# Editing a minibinder against bacterial endonuclease III

Target sequence: MKAERAWSIPYRIKSIIGSFDIDDLASVSLDSYKEIFNNNTLHRFNDTMASVFYEAVHDIKAKYNGDASRIWSNNSSSAKVAYDFLQFKGSGKKIATMAANILARQFKVPFSDYYSIDISPDVHILRVMRRTGLVSYDADLDSVIYRARELNPEFPGIIDFSCWEIGRTWCRPNHSNCEECIICNDCKKIL

Starting binder sequence: DIENLKIDFEKIDHDSPEAFKFYSFLMLKPKDMTEEEFKKLIKKIYKDNFIDLIRIIRRVFYGEN

Computed backbone of the complex, before any changes:
């Protein structure tokens, strides 16, 4: 699923239900959410994601007084934000770190620090970091975590999304489109 | 082949329950933005992500600050 489509799904739910008030959303049964998802083809996995949305609504109502922004209150430490995300069912370090990173970088939420937002390594990031020379050719995923801390200790994950996007768009596994790559002029091109 | 031998880690899988839950949380608050505002914000921020990477590369390999 493209990222832009995935981001739109909560807005589609709001349009279908006519409200995003937490009490209105919580009054809708799980079976009704499943019907809404299936009838509108909201997701590839309609029944599962209907259950996820239902659980998210009830978690926020019960744990955060109906306001999810309490997870990332202004001036929270990055460690606190990551810790709070880890308390949700199915959340591991990878998604908790990514959530904090998105809030800090993409939504400009002011944290008191960014020290605990590690890079969340994957095959795209590893490939890009190897090919740019930022890690050794034989570096592993754990090496990526510690190198990112060394490179930018105040916000280790700051290069996370850029390395990932480069890897999936230009710096591909079987060929690299260096001519169009946004970092072409600065990359060491260790191919 | 490095890609074939090593790595079973996924980035954000936008199809995943965890990603969808997080995107739902961005809307489960008293004050939200329109879909147009959200999409504009996301697209604008991606350029800044590359600037930070370029600055780090230049610092590491070319002695720039």
């Amino acid at each position: 699923m493209k990222a832009e489509r995935a981001w739109s799904i909560p807005y589609r739910i709001k349009s279908i239900i006519g409200s995003f008030d937490i009490d209105d959303l919580a009054s809708v049964s799980l079976d009704s959410y499943k019907e809404i998802f299936n009838n509108n083809t909201l997701h590839r996995f309609n029944d599962t994601m209907a259950s996820v949305f239902y659980e998210a609504v009830h978690d926020i109502k019960a744990k955060y007084n109906g306001d999810a922004s309490r997870i990332w209150s202004n001036n929270s430490s990055s460690a606190k934000v990551a810790y709070d995300f880890l308390q949700f069912k199915g959340s591991g370090k990878k998604i908790a770190t990514m959530a904090a990173n998105i809030l800090a970088r993409q939504f400009k939420v002011p944290f008191s620090d960014y020290y605990s937002i590690d890079i969340s390594p994957d095959v795209h990031i590893l490939r890009v970091m190897r090919r740019t020379g930022l890690v050794s050719y034989d570096a592993d995923l754990d090496s990526v975590i510690y190198r990112a801390r060394e490179l930018n200790p105040e916000f280790p994950g700051i290069i996370d999304f850029s390395c990932w996007e480069i890897g999936r768009t230009w710096c591909r596994p079987n060929h690299s489109n260096c001519e169009e790559c946004i970092i072409c002029n600065d990359c060491k091109k260790i191919l | 082949d490095i890609e074939n031998l090593k790595i079973d880690f996924e980035k954000i899988d936008h199809d995943s329950p965890e990603a969808f839950k997080f995107y739902s949380f961005l809307m489960l608050k008293p004050k939200d933005m329109t879909e147009e505002e959200f999409k504009k914000l996301i697209k604008k921020i991606y350029k800044d992500n590359f600037i930070d990477l370029i600055r780090i590369i230049r610092r590491v390999f070319y002695g720039e600050n």

The site is largely helical, with nonpolar patches bordered by charged residues. All structures here are computed, and every verdict on binding comes from calculation rather than experiment. Each mutant applies its edits to the binder that is the best design so far and is compared with it. Edits come in groups, so explanations are inferences.

## Phenylalanine 20 to isoleucine, phenylalanine 25 to isoleucine, isoleucine 57 to lysine

What follows from replacing rings that meet target Phe37 and Phe85, respectively, and an isoleucine against target Leu134? The mutant ranks worse. Lys57 gains hydrogen bonds to the target backbone, but both new isoleucines reach fewer nonpolar neighbors, suggesting underfilled pockets.

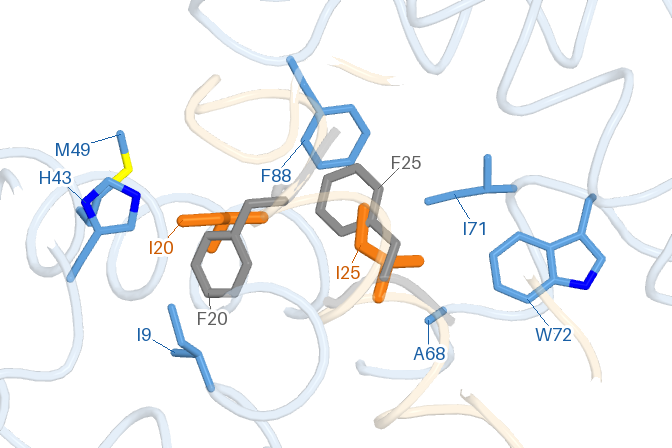
Phenylalanines 20 and 25 to isoleucine near target Met49 and Phe88, with old side chains gray, new ones orange and target residues blue. The close-ups each come from a single predicted structure, whose polar contacts are dashed; the text follows the consensus of the predictions, so the two can differ.

## Threonine 34 to tyrosine, phenylalanine 38 to glycine, tyrosine 62 to arginine

Thr34 grazes target Tyr11, Phe38 lies against target Trp7, and Tyr62 hydrogen-bonds to target Asp186's backbone. How do their replacements fare? Predicted binding is weaker. No reliable placement emerges, though glycine could cost both packing and helix stability.

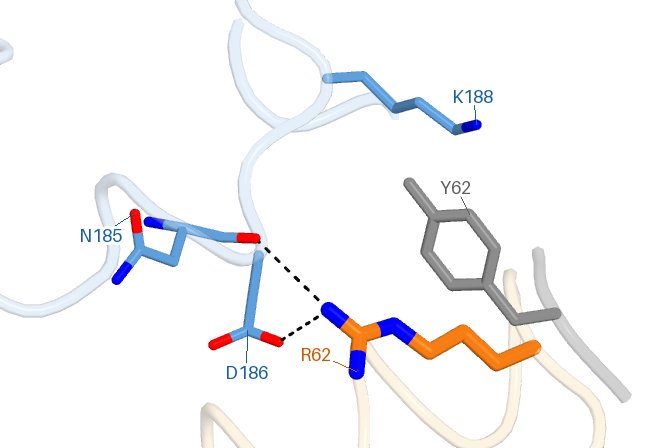
Tyrosine 62 to arginine near target Asp186 and Lys188.

## Isoleucine 7 to proline, glutamate 18 to arginine, threonine 34 to valine, phenylalanine 38 to tryptophan

What happens on editing the partners of target Val123, Ile95, Tyr11 and Trp7, respectively? By the model, the mutant is less likely to bind. Arg18 hydrogen-bonds to target Gly90, but Trp38 holds no lasting contact, perhaps being too bulky.

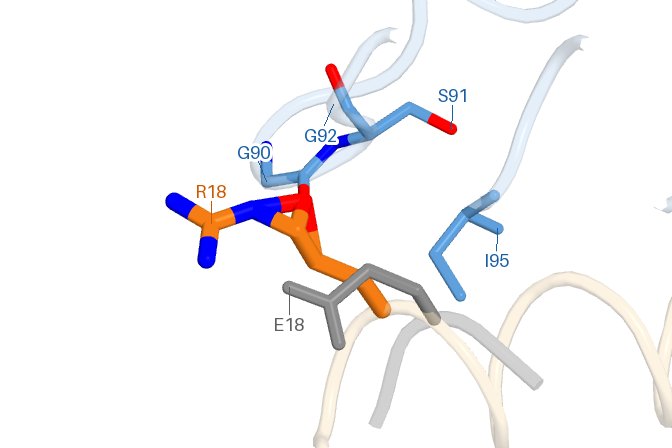
Glutamate 18 to arginine near target Gly90 and Ser91.

## Isoleucine 7 to leucine, phenylalanine 22 to tyrosine, aspartate 32 to glutamate

Ile7 touches target Val123, Phe22 nestles against target Phe85 and Ile102, and Asp32 pairs with target Lys14. What do close chemical relatives do? They are predicted to weaken binding. The binder shifts, and Tyr22 and Glu32 disengage. A hydroxyl may suit that oily pocket poorly.

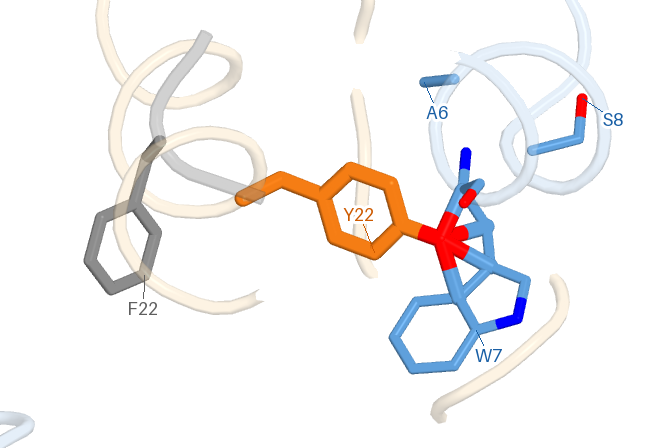
Phenylalanine 22 to tyrosine near target Trp7, with the old binder overlaid on the new pose.

## Phenylalanine 22 to leucine, aspartate 48 to serine, leucine 53 to lysine

Phe22 occupies that same pocket, Asp48 brushes target Arg105, and Leu53 contacts target Ile159 and Ile183. Where does this mutant rank? Far worse, with no dependable pose. Burying lysine's charge among nonpolar residues is a plausible cause.

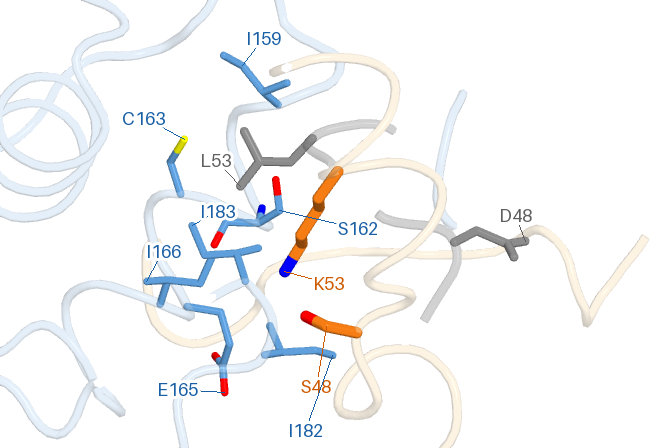
Leucine 53 to lysine and aspartate 48 to serine, overlaid on the earlier pose, with target Ile159 and Ile183.

## Tyrosine 23 to phenylalanine, aspartate 32 to serine, glutamate 35 to asparagine

What comes of changing the residues facing target Trp7, Lys14 and Tyr11, respectively? Predicted binding weakens. Phe23 preserves the packing, but the salt bridge to target Lys14 disappears, along with others elsewhere, which may explain the decline.

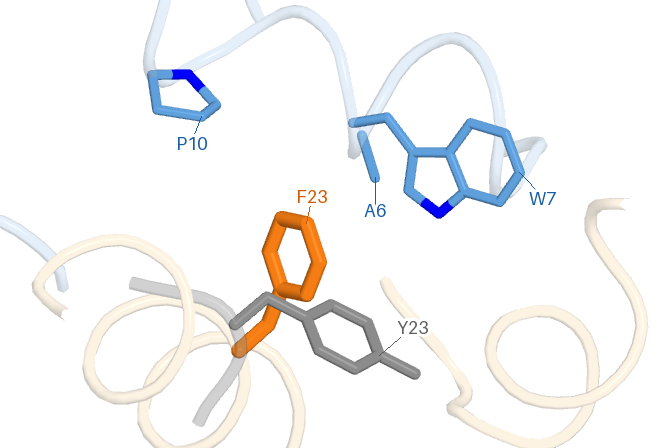
Tyrosine 23 to phenylalanine near target Ala6 and Trp7.

## Threonine 34 to phenylalanine, arginine 59 to serine, valine 60 to methionine

Thr34 skims target Tyr11, Arg59 hydrogen-bonds to target Leu151's backbone, and Val60 meets target Leu134. How does the model respond? It ranks the mutant worse. Without a trustworthy pose, contacts cannot say why.

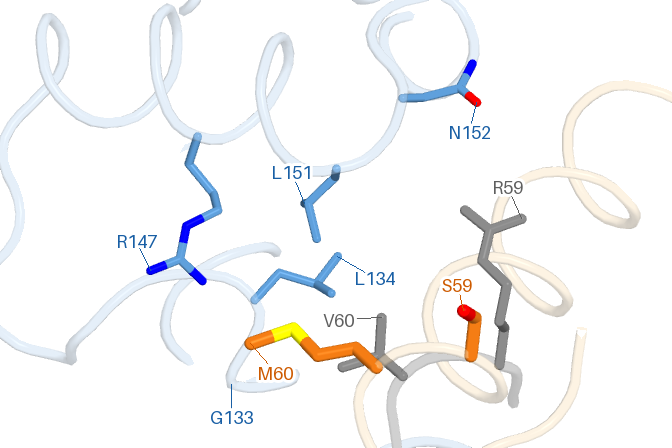
Valine 60 to methionine and arginine 59 to serine near target Leu134 and Leu151.

## Lysine 11 to leucine, glutamate 18 to lysine, serine 24 to proline, phenylalanine 25 to methionine

The old residues engage target Asp160, Ile95, Phe53 and Phe85, respectively. What does swapping them do? Predicted binding is about the same, so the starting design stays. The binder docks differently, with Leu11 on target Tyr11 and Pro24 on target Trp7, so the tie says little about the original pockets.

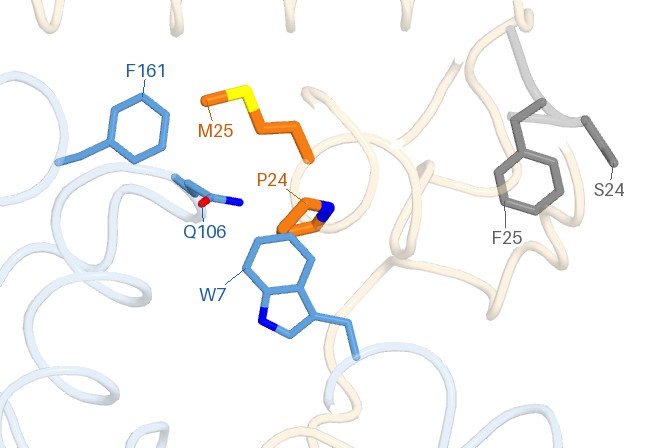
Phenylalanine 25 to methionine and serine 24 to proline near target Gln106 and Trp7, with the old binder overlaid on the new pose.

## Histidine 14 to phenylalanine, lysine 29 to phenylalanine

His14 rests on target Ala3 and Ala6, and Lys29 on target Ser69. What do phenyl rings do here? The mutant ranks far better and becomes the best design so far. In a shifted pose, Phe14 adds target Trp7, while Phe29 reaches target Ala68 and Trp72. Covering these tryptophans probably buries more nonpolar surface.

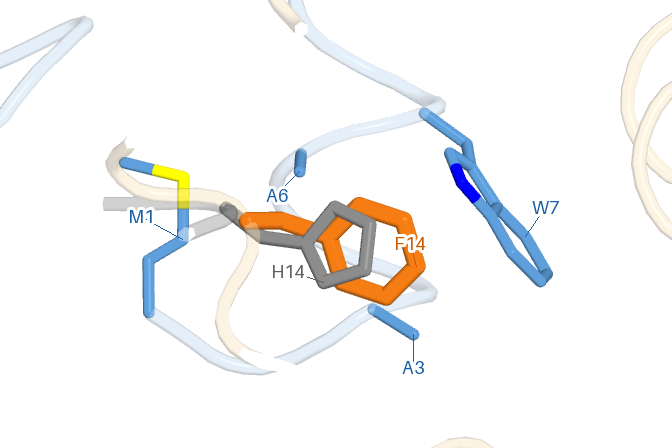
Histidine 14 to phenylalanine near target Ala6 and Trp7, with the old binder overlaid on the new pose.

## Isoleucine 12 to phenylalanine, lysine 21 to leucine, lysine 39 to arginine, lysine 43 to leucine

Ile12 grazes target Glu165, Lys21 touches target Val52, and Lys39 and Lys43 form salt bridges with target Glu4. How does this combination compare? It ranks worse. Phe12 finds target Trp170 and Leu21 keeps its partner, but losing both bridges may outweigh that.

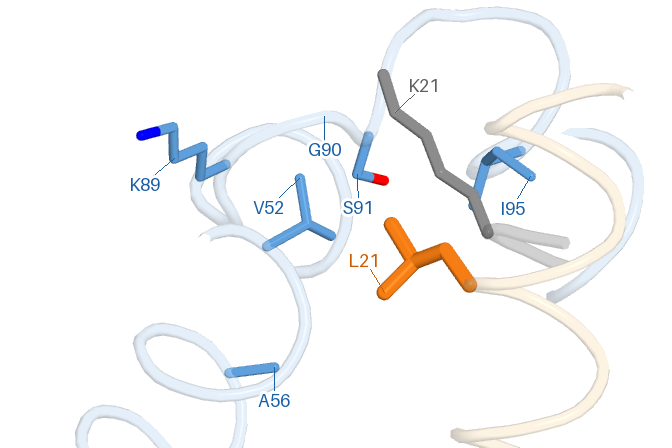
Lysine 21 to leucine near target Val52 and Ile95.

## Lysine 6 to leucine, lysine 39 to arginine, isoleucine 42 to tyrosine

What if edits replace a faint contact with target Ile182, a bridge to target Glu4 and packing against target Trp7? Predicted binding is far weaker. Arg39 keeps the bridge but leaves target Trp7 and Ser8, Tyr42 retains its partner, and the binder's opening loop changes contacts. None clearly explains so large a drop.

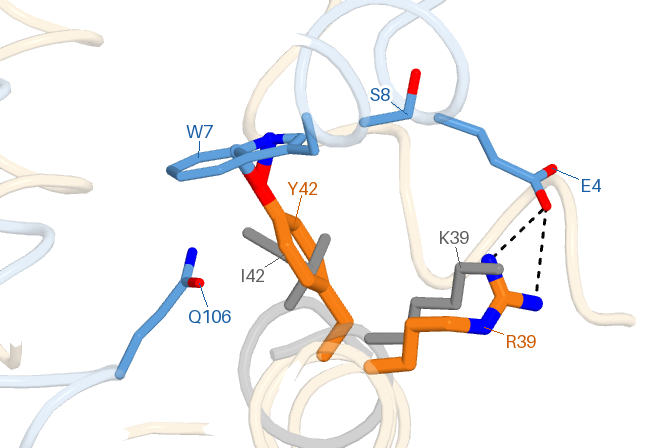
Lysine 39 to arginine and isoleucine 42 to tyrosine near target Glu4 and Trp7.

## Phenylalanine 9 to isoleucine, leucine 41 to isoleucine, isoleucine 57 to threonine

These positions cover target Trp7, Phe107 and Leu134, respectively. Which way does the prediction move? The mutant is far less likely to bind, by the model. Ile41 keeps its neighbors, but Ile9 disengages and Thr57 loses target Leu134, probably exposing nonpolar surface.

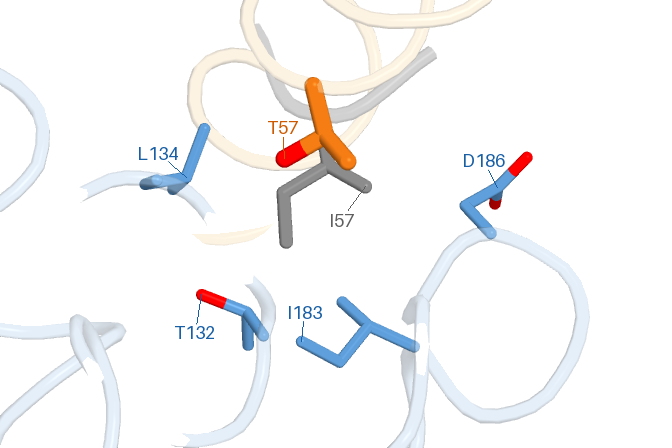
Isoleucine 57 to threonine near target Leu134 and Asp186.

## Lysine 21 to leucine, serine 24 to methionine, proline 30 to phenylalanine

What happens when the partners of target Val52, Phe53 and Phe107 become more hydrophobic? Predicted binding is stronger, and these edits carry forward. Leu21 adds target Met49 and Ile95, Met24 stays on target Phe53, and Phe30 adds target Trp72 and Leu103. Broader packing may help, although Leu21 also appeared in a lower-ranking mutant.

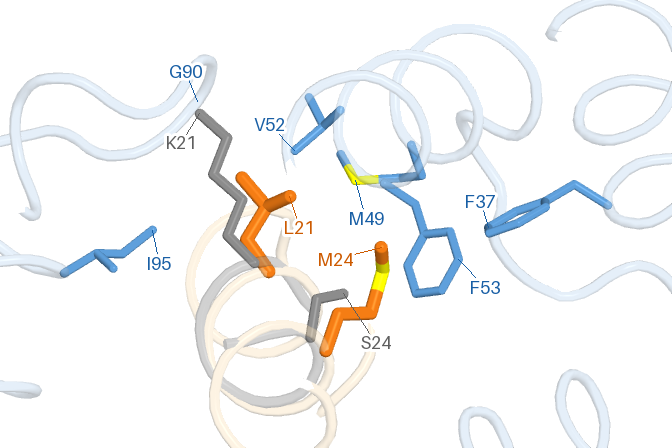
Lysine 21 to leucine and serine 24 to methionine near target Val52 and Phe53.

## Phenylalanine 20 to methionine, leucine 28 to phenylalanine, phenylalanine 30 to tyrosine, arginine 59 to glutamine

The outgoing residues contact target Phe37, Ile60, Trp72 and Leu151, respectively. What is the effect? The edits are predicted to weaken binding. Phe28 gains no partners, while the other positions lose those just named, suggesting a looser fit.

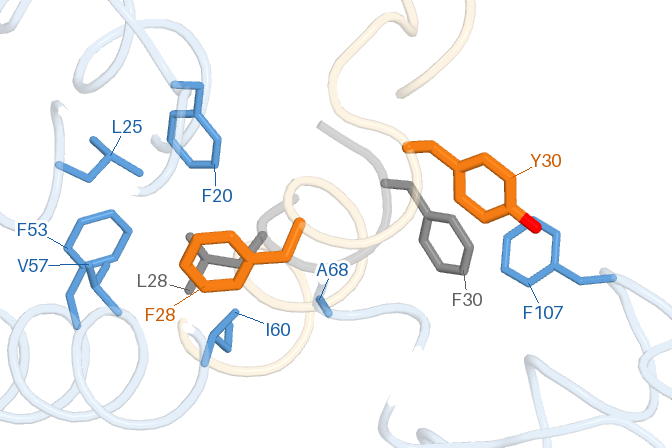
Leucine 28 to phenylalanine and phenylalanine 30 to tyrosine near target Ile60 and Phe107.

## Methionine 24 to leucine, phenylalanine 29 to lysine, phenylalanine 30 to tyrosine, lysine 39 to arginine

Met24 meets target Phe53, both rings touch target Trp72, and Lys39 pairs with target Glu4. Where does this set land? It ranks far worse. Lys29 still touches target Trp72 but gives up target Ala68, Ile71 and Phe85, consistent with that patch preferring a ring. Tyr30 and Arg39 also shed contacts.

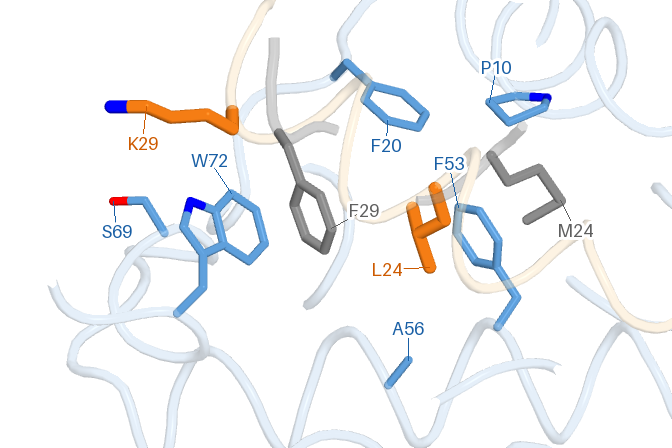
Phenylalanine 29 to lysine and methionine 24 to leucine near target Trp72 and Phe53, with the old binder overlaid on the new pose.

## Phenylalanine 14 to leucine, phenylalanine 20 to tyrosine, isoleucine 45 to leucine

What results from reshaping the side chains against target Trp7, Phe37 and Ile102, respectively? Predicted binding is much weaker. The pose shifts, and although Tyr20 and Leu45 gain hydrogen bonds, Leu14 merely brushes target Ala6. Reduced cover over target Trp7 may be responsible.

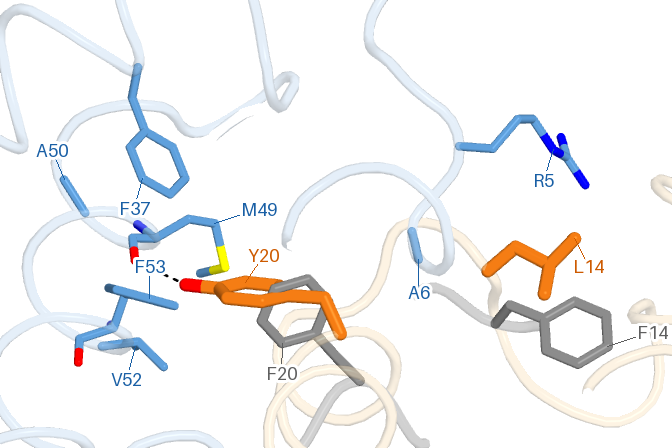
Phenylalanine 20 to tyrosine and phenylalanine 14 to leucine near target Met49 and Ala6, with the old binder overlaid on the new pose.

## Leucine 5 to phenylalanine, methionine 27 to lysine, glutamate 35 to glutamine, lysine 39 to glycine

Leu5 touches target Ile182, Met27 and Glu35 meet target Tyr11, and Lys39 bridges to target Glu4. How does this mutant fare? It ranks better, and its edits are kept. Phe5, Lys27 and Gln35 retain their partners, but the bridge is lost and Lys27 sits near target Lys14's like charge. A new salt bridge from binder Asp13 to target Arg44 may compensate, though the contacts give no clear explanation.

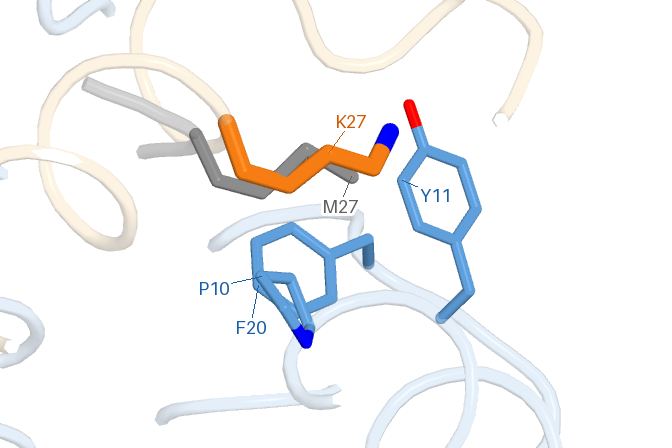
Methionine 27 to lysine near target Pro10, Tyr11 and Phe20.

## The resulting design and the target's preferences

That last mutant is the best overall, ranking far better than the start. It carries Phe5, Phe14, Leu21, Met24, Lys27, Phe29, Phe30, Gln35 and Gly39.

Final binder sequence: DIENFKIDFEKIDFDSPEAFLFYMFLKLFFKDMTQEEFGKLIKKIYKDNFIDLIRIIRRVFYGEN

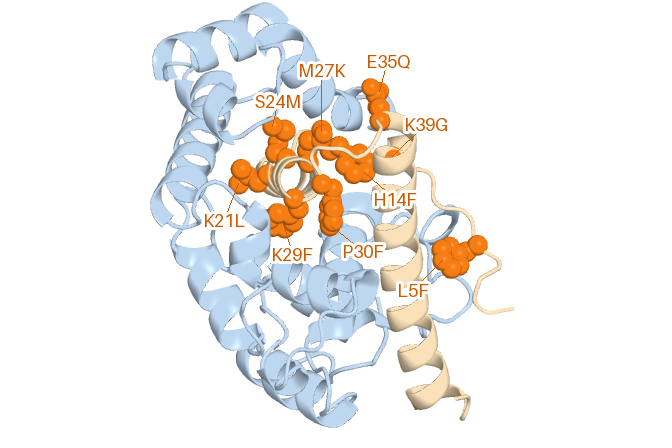
The final complex, with the target pale blue, the binder pale orange and side chains that differ from the start as orange spheres.

The predictions favor broad, well-fitted nonpolar coverage. Phenylalanines at binder positions 9, 14 and 38 gather around target Trp7. Along and just beyond the binder's first helix, phenylalanines at 20, 22, 25, 29 and 30 combine with flexible hydrophobic side chains at 21, 24 and 28. On the second helix, binder Phe50, Leu53 and Ile57 cover the patch around target Ile166 and Ile183. Complementary charges complete the interface: acids at binder 13 and 52 for target Arg44 and Arg105, and a base at binder 58 for target Asp186.

The predictions generally disfavor shrinking those rings, adding hydroxyls at binder 20, 22 or 30, and placing polar side chains at 53 or 57. Because no edit is tested alone, these preferences describe combinations rather than proven effects of single residues.